# Nanobody replacements at the surface of a DUF952 protein

The target was a bacterial DUF952 domain-containing protein: MATIFHLLPAADWAAAQGMDEYAAESLESEGFIHCSKDHPQVVEVANRLFSGRDDMLVLELDVDRLVSPIKDEAARSGTVYPHIYGMINTDAVIEVLGLTTGEDGQFDALISG

The starting nanobody, numbered sequentially along its chain, was: QVQLVESGGGVVQPGRSLRLSCAASGFTVSSALMGWYRQAPGKQRELVARISNGTGKTNYADSVKGRFTISRDNSKNTMYLQMNSLKPEDTAVYYCAARILGPGYDAEDYWGQGTQVTVSS

Predicted structure:
């Protein structure tokens, strides 16, 4: 089973409860929803772009359940990320994960809630 | 075009206060990971204080905890550093910095030109 991961604020996930679909802000502003291919990629993004946040969650998504197209696309850095071109159907969410921090205060892993 | 402009530096006696300002243009301060850094002569640039994007969670270097306060005013698109109980070892050039989310999880770092703070005994 192939999975991809979406990092989001807890408040955004809370607002999506009871809905069949979820749209990240990037869908409107960039045309797609940002994802990561694996746990190390999510953690790198969290540390680089969201350092200091204590309100972030990660959706683990079943690729076969997603109804919107997925494209693997390179950022300007050359790193390839999965992008979802459309809303996320919420029945594709396998698990909602948290982020842990290590001794240095950096995010170091994902953890089941 | 992104710009960061620091102001408020100067020469003060130990124990006094200064307030640094970082006026931002080309982006919204609440959308960026922002911070203050300082560099004393002969030393490496070091983090002083940071304020997270979104929620504005703050973090401080141990050497300034309890004396310095980072904040932002979204209506003025400005970040501040309130520096109380200044010591000679706080003497440095202070820089504001912003890390701005770009397309595709890219990020761009921007720095101000710096403002001198001198605490003379």
């Amino acid at each position: 089973m192939a999975t991809i991961f979406h990092l989001l604020p807890a408040a955004d996930w809370a607002a999506a409860q009871g809905m069949d679909e979820y749209a990240a802000e990037s869908l409107e502003s960039e045309g797609f929803i940002h994802c990561s291919k694996d746990h190390p990629q999510v953690v790198e993004v969290a540390n680089r772009l969201f350092s200091g946040r204590d309100d972030m969650l990660v959706l683990e998504l079943d690729v076969d359940r997603l109804v919107s197209p997925i494209k693997d696309e390179a950022a300007r850095s050359g790193t390839v990320y999965p992008h979802i071109y459309g809303m996320i159907n919420t029945d594709a969410v396998i698990e909602v994960l948290g982020l842990t921090t290590g001794e240095d205060g950096q995010f170091d892993a994902l953890i089941s809630g | 075009q992104v710009q960061l402009v620091e102001s408020g530096g100067g020469v003060v006696q130990p124990g006094r206060s200064l307030r640094l300002s970082c006026a931002a243009s080309g982006f919204t301060v609440s959308s960026a990971l922002m911070g203050w850094y300082r560099q004393a002569p002969g030393k490496q640039r070091e983090l002083v204080a940071r304020i997270s994007n979104g929620t504005g969670k703050t973090n401080y270097a141990d050497s300034v905890k309890g004396r310095f306060t980072i904040s932002r005013d979204n209506s003025k698109n400005t970040m501040y550093l309130q520096m109380n109980s200044l010591k000679p070892e706080d003497t440095a050039v202070y820089y504001c910095a912003a890390r701005i989310l770009g397309p595709g999880y890219d990020a761009e770092d921007y720095w101000g030109q710096g403002t001198q703070v001198t605490v003379s005994s």

All structures and binding effects described here were predicted by computation, and none was measured.

## CDR3 and CDR1 around target Leu49

The first mutant changed glycine 104 to glutamine and tyrosine 105 to alanine in the binder's CDR3. Modelled binding fell sharply relative to the starting design, which remained the parent. Gly104 had made a backbone hydrogen bond to target Glu30, while Tyr105 had lain against target His34, Val45, Leu49 and Tyr81, its backbone bonded to Arg48. The mutant could not be placed reliably, and losing either the ring or glycine's flexibility might have been responsible.

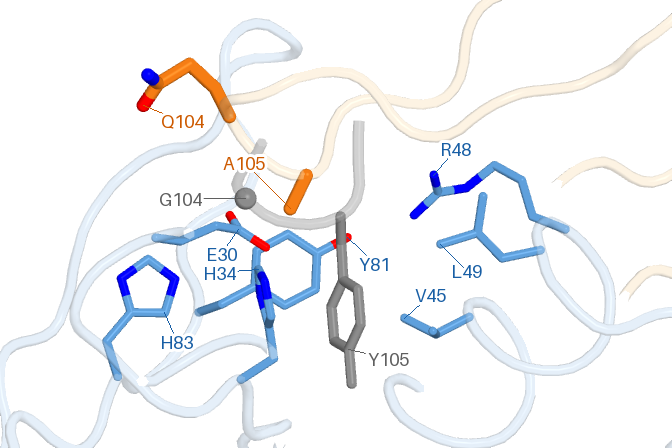
Tyrosine 105 to alanine and glycine 104 to glutamine, overlaid on the parent's pose near target Glu30, His34 and Tyr81, with old side chains gray, new ones orange and target residues blue. Only one of the repeated predictions is pictured each time, with dashes for its possible hydrogen bonds; only those that persist from model to model count as bonds in the text.

Carrying leucine 33 to isoleucine in CDR1 and leucine 101 to isoleucine in CDR3, the binder was predicted to attach more firmly. Leu33 had only grazed target Ser51, whereas Ile33 rested against Phe50 and Ser51. Ile101 kept the contact with target Leu49 and added Phe50. Moving the side-chain branch nearer the backbone apparently suited this largely hydrophobic patch, although neither replacement could be credited alone. Binder Asp106 lost its hydrogen bond to the backbone of target Arg76. This mutant became the parent.

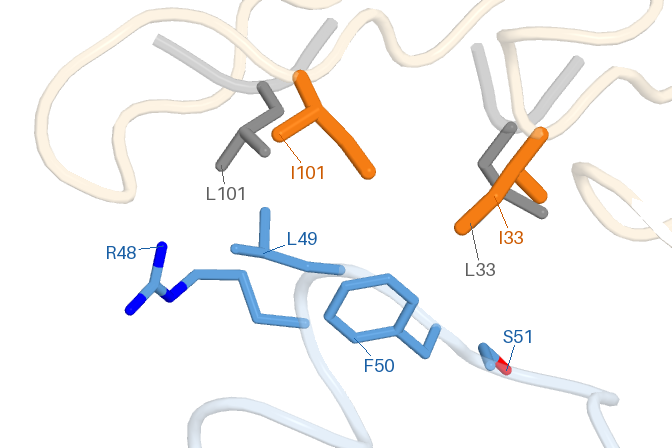
Leucines 33 and 101 to isoleucine, beside target Leu49, Phe50 and Ser51.

Changing isoleucine 33 to tyrosine left the binder's computed hold far looser than the parent's. Isoleucine had fitted against target Phe50 and Ser51, and no dependable arrangement emerged with tyrosine. The phenol ring was probably too large for that space.

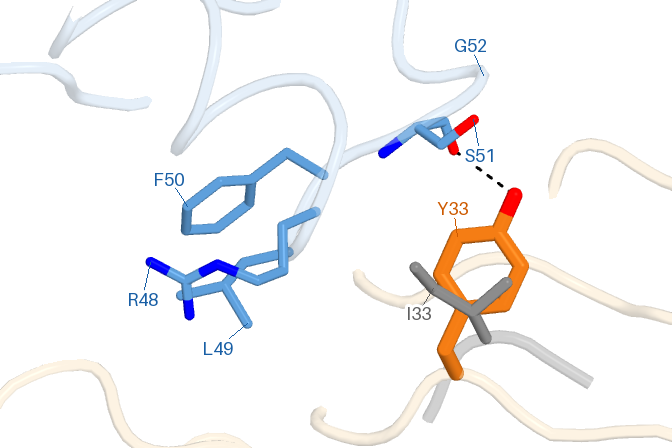
Isoleucine 33 to tyrosine, near target Leu49, Phe50 and Ser51.

## Around target Ser51, Arg48 and Arg76

The mutant with arginine 50 to glutamine in CDR2 and glutamate 108 to aspartate in CDR3 outperformed the parent in predicted binding. Gln50 hydrogen-bonded to target Ser51 as arginine had, and Asp108 preserved the salt bridge to target Arg76. The contacts therefore did not explain the gain, though shorter side chains may have given up less freedom on binding. Both replacements were carried forward.

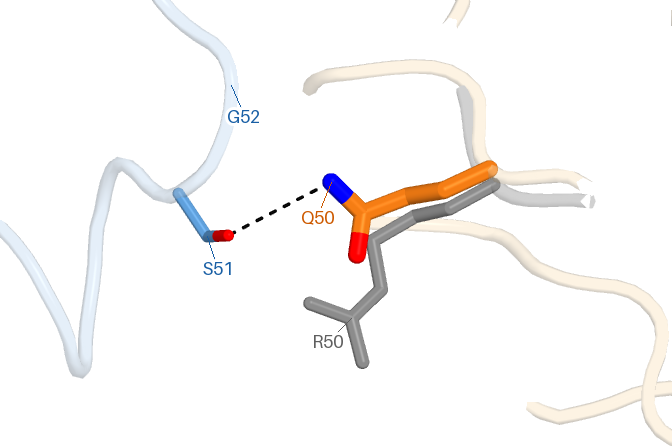
Arginine 50 to glutamine, beside target Ser51 and Gly52.

Isoleucine 33 to valine, together with alanine 107 to glycine in CDR3, appeared highly detrimental to modelled binding. In this parent, Ile33 lay against target Leu49, Phe50 and Ser51, while Ala107 just brushed target Arg48, Leu49 and Arg76. The mutant's position was uncertain. Valine, one carbon smaller, may have underfilled the patch, or glycine may have slackened CDR3.

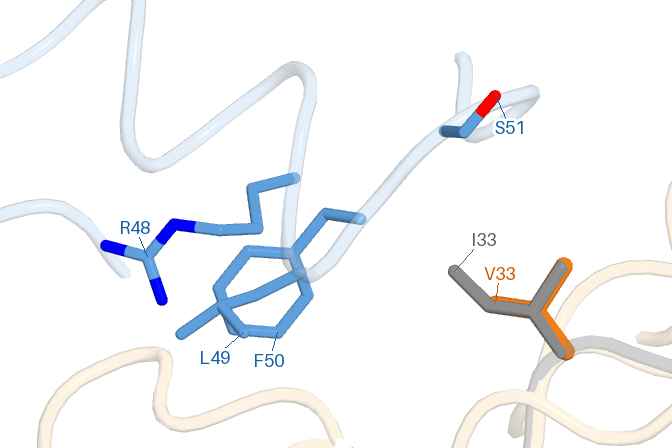
Isoleucine 33 to valine, overlaid on the parent's pose near target Leu49, Phe50 and Ser51.

Arginine 99 to serine, tyrosine 105 to leucine and aspartate 106 to proline, all in CDR3, were together predicted to be strongly affinity-reducing. The parent had a light contact from Arg99 to target Arg48, broad packing around its Tyr105 ring, and a salt bridge from Asp106 to target Arg76. No convincing complex formed in the model. Lost charges, lost aromatic surface and proline's restricted backbone were all plausible causes.

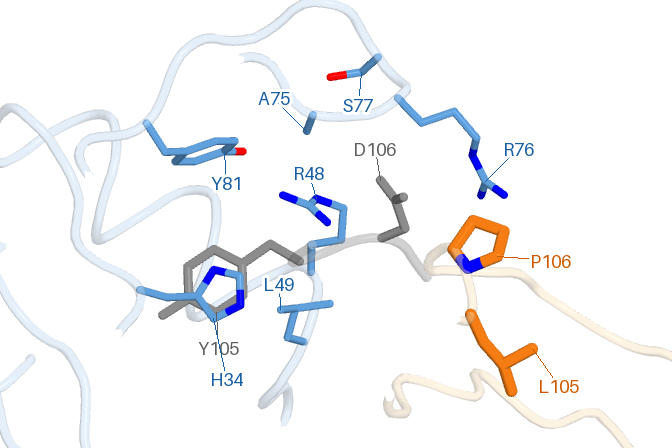
Tyrosine 105 to leucine and aspartate 106 to proline, overlaid on the parent's pose near target His34, Arg76 and Tyr81.

After asparagine 53 to alanine in CDR2 and aspartate 106 to glutamate, computed binding dropped far below the parent's. Binder Asn53 had hydrogen-bonded to the backbone of target Leu49 and engaged target Arg53 through both side chain and backbone. Alanine lacked the amide for this, and the longer glutamate might have met target Arg76 less well. With no trustworthy structure for the mutant, both explanations stayed open.

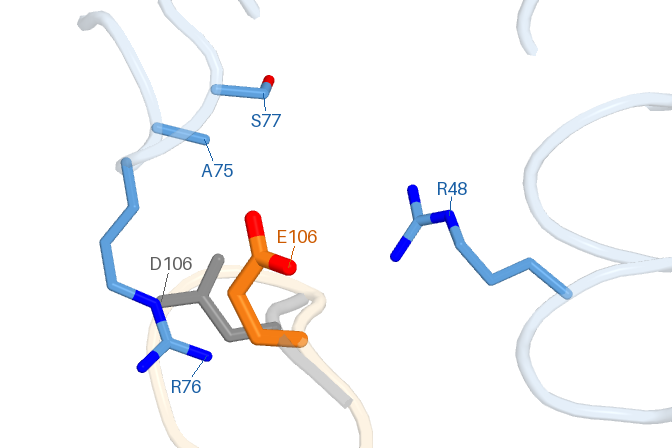
Aspartate 106 to glutamate, near target Arg48, Ala75 and Arg76.

With arginine 99 to aspartate alone, the binder was expected to attach much less firmly. Arg99 had only skimmed target Arg48, and an acid facing that arginine might have seemed attractive, yet the mutant found no clear binding position. So faint a contact did not account for the loss. Arg99 may instead have helped to shape CDR3, which already carried several acidic residues.

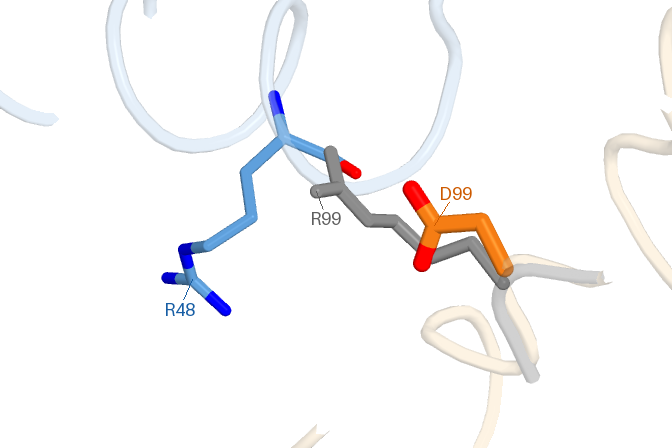
Arginine 99 to aspartate, overlaid on the parent's pose beside target Arg48.

Combining arginine 99 to lysine, proline 103 to glutamate and glycine 104 to serine in CDR3 left the predicted hold much looser. The contacts gave little reason for it. Lys99 still brushed target Arg48, Ser104 retained the backbone hydrogen bond to target Glu30, and Glu103 pressed against that same glutamate, which proline had scarcely reached. Bringing like charges together may have been costly, as may removing the proline and glycine that probably set the turn.

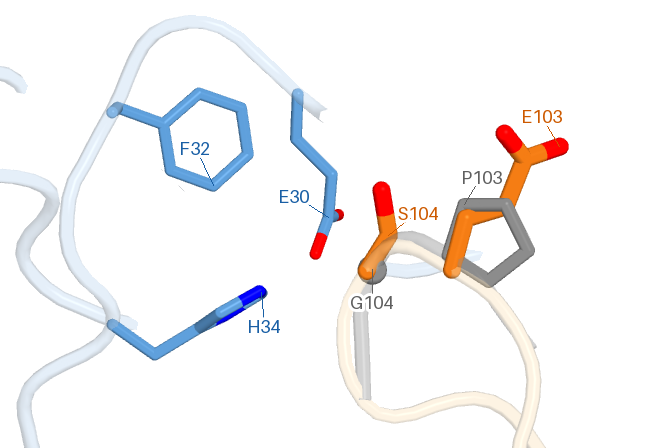
Glycine 104 to serine and proline 103 to glutamate, near target Glu30, Phe32 and His34.

## The target loop from Phe50 to Asp55

The CDR2 mutant with serine 52 to glycine greatly underperformed the parent in modelled binding. Ser52 had leaned on target Arg53, whereas glycine made only glancing contact with the target's Ser51 and Gly52. Binder Asp106 regained its hydrogen bond to the backbone of target Arg76, but this did not compensate. The small serine side chain seemed to matter, either for packing or for steadying CDR2.

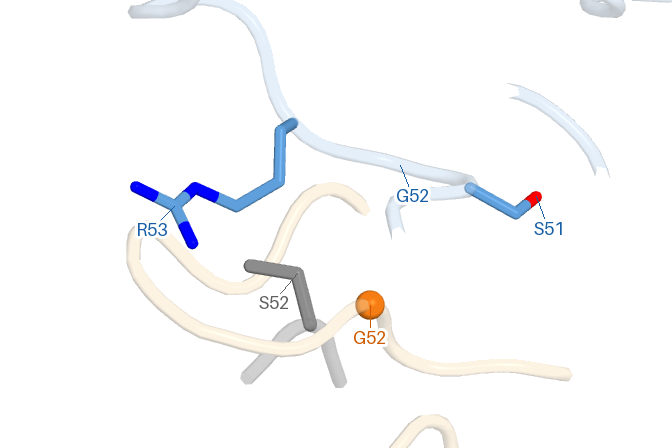
Serine 52 to glycine, beside target Ser51, Gly52 and Arg53.

Glutamine 50 to asparagine and lysine 57 to tyrosine in CDR2, with tyrosine 105 to glutamine, appeared very damaging to predicted binding. Gln50 had hydrogen-bonded to target Ser51, Lys57 had rested on target Asp54, and Tyr105 had occupied the site by target His34 and Tyr81. The new contacts could not be read with confidence. Shorter reach, loss of a positive charge beside an acid, or loss of ring packing could each have contributed.

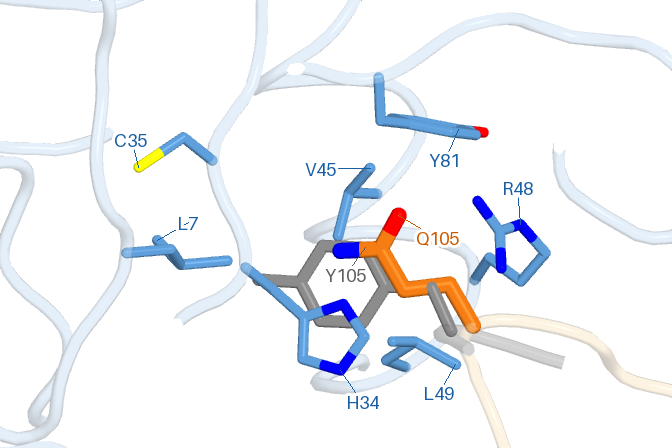
Tyrosine 105 to glutamine, among target His34, Val45, Leu49 and Tyr81.

Isoleucine 33 to phenylalanine was computed to be strongly affinity-reducing. The parent's fit against target Leu49, Phe50 and Ser51 gave way to an ill-defined complex. Since tyrosine had fared similarly, the likely difficulty was the bulk and shape of the ring, with or without a hydroxyl.

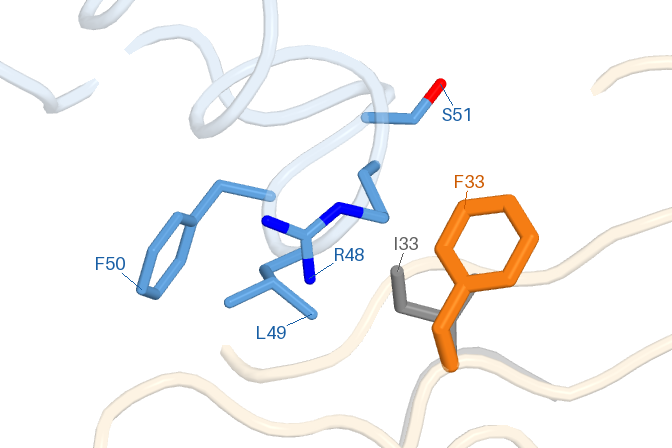
Isoleucine 33 to phenylalanine, near target Leu49, Phe50 and Ser51.

Following isoleucine 33 to histidine and asparagine 53 to glutamine, binding in the model moved steeply downward. Both original side chains had engaged the target around Leu49, one by packing and the other by hydrogen bonding, and the mutant had no reliable placement. Histidine again put a ring at binder position 33, while glutamine's extra methylene may have carried the amide past its partners.

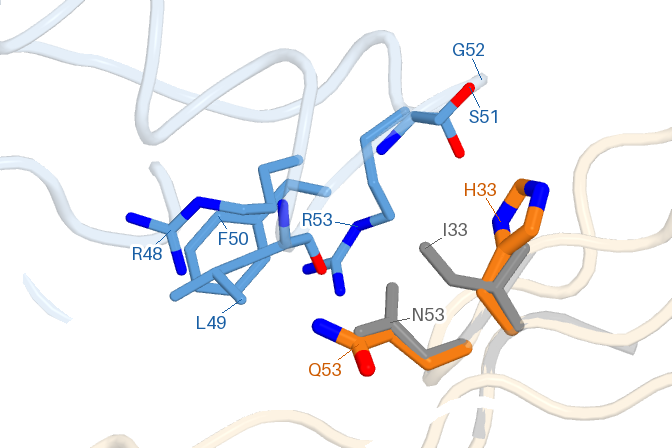
Isoleucine 33 to histidine and asparagine 53 to glutamine, overlaid on the parent's pose near target Leu49, Phe50 and Arg53.

Bearing asparagine 53 to aspartate and aspartate 106 to glutamate, the binder was predicted to attach far less firmly. Its geometry on the target was unresolved. Aspartate matched asparagine in size, but its side chain could not donate a hydrogen bond to the backbone of target Leu49. Glutamate may also have disturbed the salt bridge to target Arg76, though that replacement was never examined alone.

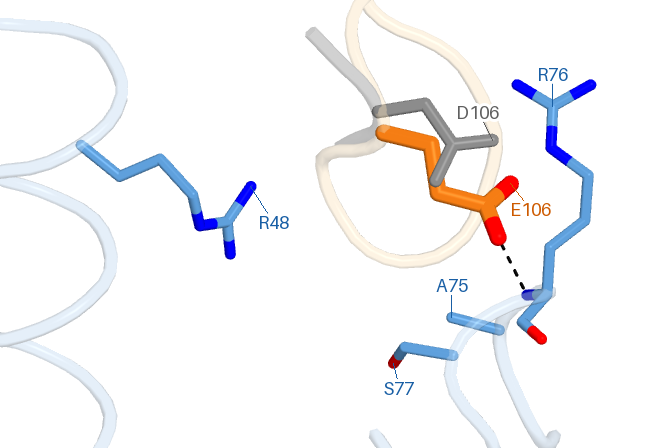
Aspartate 106 to glutamate, beside target Ala75, Arg76 and Ser77.

## The site at target His34 and the surrounding interface

Asparagine 53 to tyrosine with tyrosine 105 to aspartate left the modelled hold far looser than the parent's. A bulky ring replaced the amide that had bonded to target Leu49 and Arg53, and a small acid replaced the ring beside target His34 and Tyr81. No credible binding mode emerged, and this mutant by itself could not show which replacement was responsible.

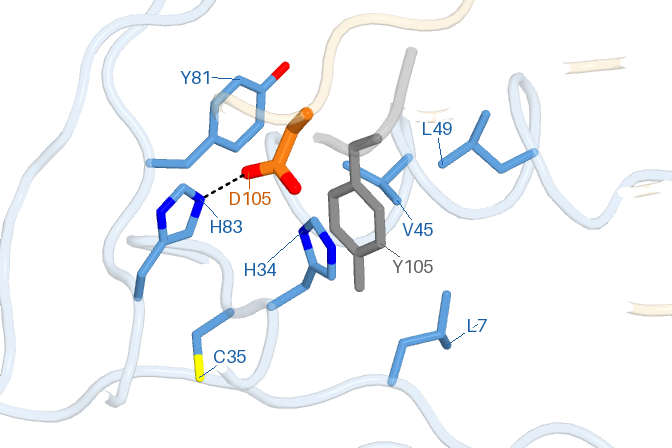
Tyrosine 105 to aspartate, near target His34, Tyr81 and His83.

The mutant combining isoleucine 33 to threonine, glycine 104 to arginine and alanine 107 to leucine fell far short of the parent in computed binding. It could not be positioned with any certainty. Threonine brought a hydroxyl to where isoleucine had met target Leu49 and Phe50. The larger CDR3 side chains may have crowded the backbone bond to target Glu30 or the space near target Arg48 and Arg76.

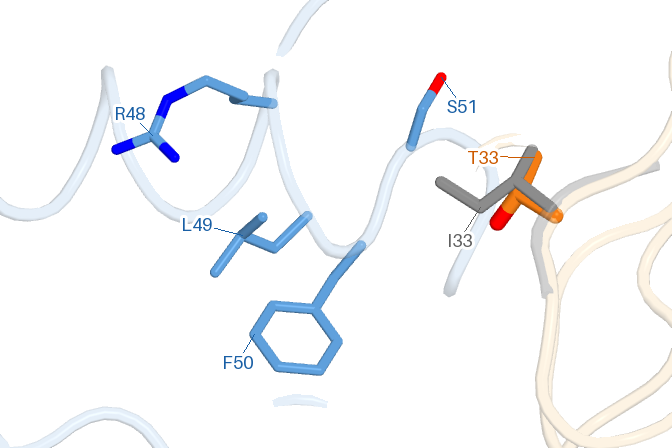
Isoleucine 33 to threonine, overlaid on the parent's pose near target Leu49, Phe50 and Ser51.

Tyrosine 105 to aspartate on its own appeared beneficial to predicted binding. Asp105 gave up the ring's packing against target Val45 and Leu49 but hydrogen-bonded to target His34 and His83, keeping the contact with Tyr81 and its backbone bond to Arg48. Binder Gln50 and Asp106 also gained hydrogen bonds to the backbones of target Ser51 and Arg76, respectively. The histidines apparently offered a carboxylate better partners than they did a ring, which suggested that the earlier loss with Asp105 had depended on the accompanying Tyr53. This mutant became the parent.

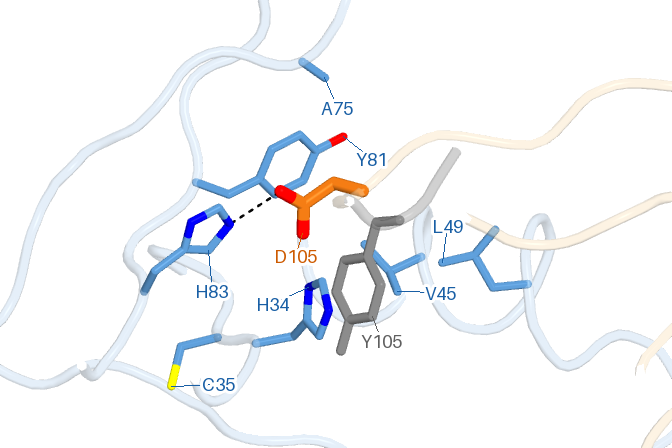
Tyrosine 105 to aspartate, among target His34, Leu49, Tyr81 and His83.

Glutamine 50 to threonine and threonine 55 to serine in CDR2, with isoleucine 100 to valine in CDR3, were together predicted to be affinity-enhancing. Thr55 had hardly reached target Arg53 and Asp55, whereas Ser55 lay against that arginine and hydrogen-bonded to it. Thr50 gave up glutamine's bonds to target Ser51, and neither side chain at binder position 100 made lasting contact with the target. The serine was a plausible source of the gain, but its effect was not isolated. All three replacements were kept.

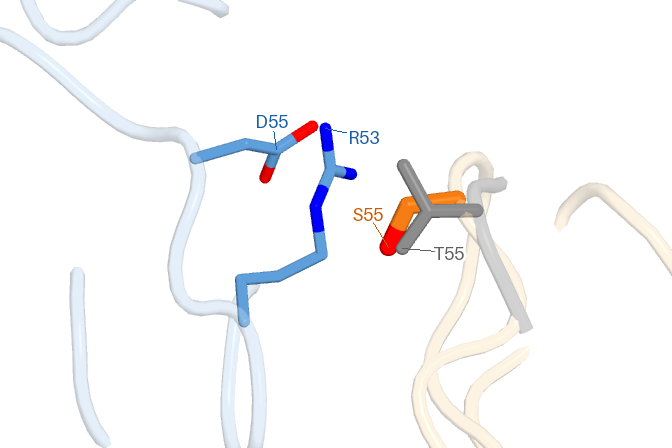
Threonine 55 to serine, beside target Arg53 and Asp55.

After arginine 99 to serine, isoleucine 101 to phenylalanine and proline 103 to leucine, modelled binding fell steeply. In this parent, Arg99 hydrogen-bonded to the backbone of target Arg48, Ile101 sat against target Leu49, and Pro103 lightly touched target Glu30. The mutant gave no well-defined complex, perhaps because the hydrogen bond was lost, the ring was too bulky, or CDR3 changed shape.

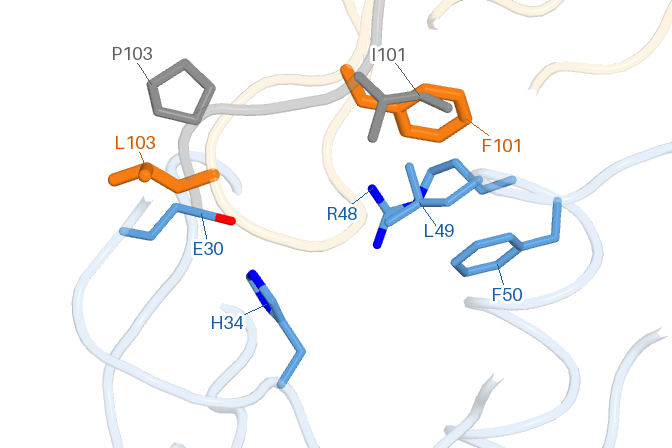
Isoleucine 101 to phenylalanine and proline 103 to leucine, overlaid on the parent's pose near target Glu30, Leu49 and Phe50.

## The interface as a whole

The best design carried Ile33, Thr50, Ser55, Val100, Ile101, Asp105 and Asp108. It was predicted to bind far better than the starting nanobody, and its interface was modelled with confidence.

Its sequence was: QVQLVESGGGVVQPGRSLRLSCAASGFTVSSAIMGWYRQAPGKQRELVATISNGSGKTNYADSVKGRFTISRDNSKNTMYLQMNSLKPEDTAVYYCAARVIGPGDDADDYWGQGTQVTVSS

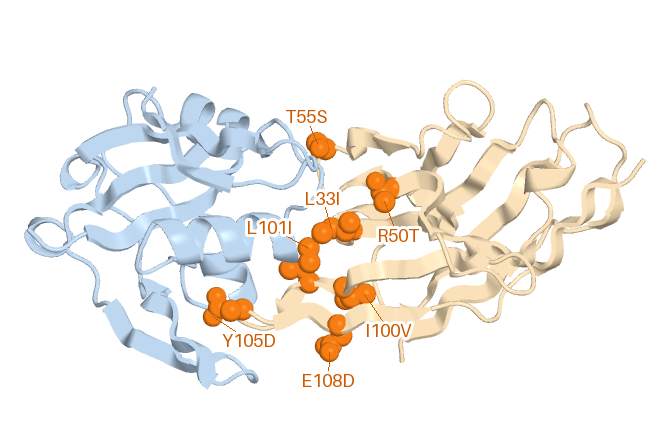
The whole final complex, with the target pale blue, the binder pale orange and side chains that differ from the start as orange spheres.

Against target Leu49, Phe50 and Ser51, the predictions favored a medium-sized, branched aliphatic side chain, supplied by binder Ile33, with Ile101 also covering the leucine. Along the adjoining target loop they favored small polar residues in CDR2. Binder Ser52, Asn53 and Ser55 gathered around target Arg53, the asparagine also bonded to the backbone of target Leu49, and binder Lys57 lay against target Asp54.

In CDR3 the predictions favored short acids, with Asp105 facing target His34 and His83, and Asp106 and Asp108 forming salt bridges to target Arg76. Asp105 was the only gain traced to a single replacement. Binder Arg99 and Gly104 completed the interface through hydrogen bonds to target Arg48 and Glu30, respectively.

The replacements most clearly disfavored in the binder were an aromatic ring at position 33, glycine at 52 and aspartate at 99. Every mutant that altered its Asn53, Pro103, Gly104, Asp106 or Ala107 was also predicted to bind much more weakly, but each carried other replacements, so the case for preserving those residues was less direct.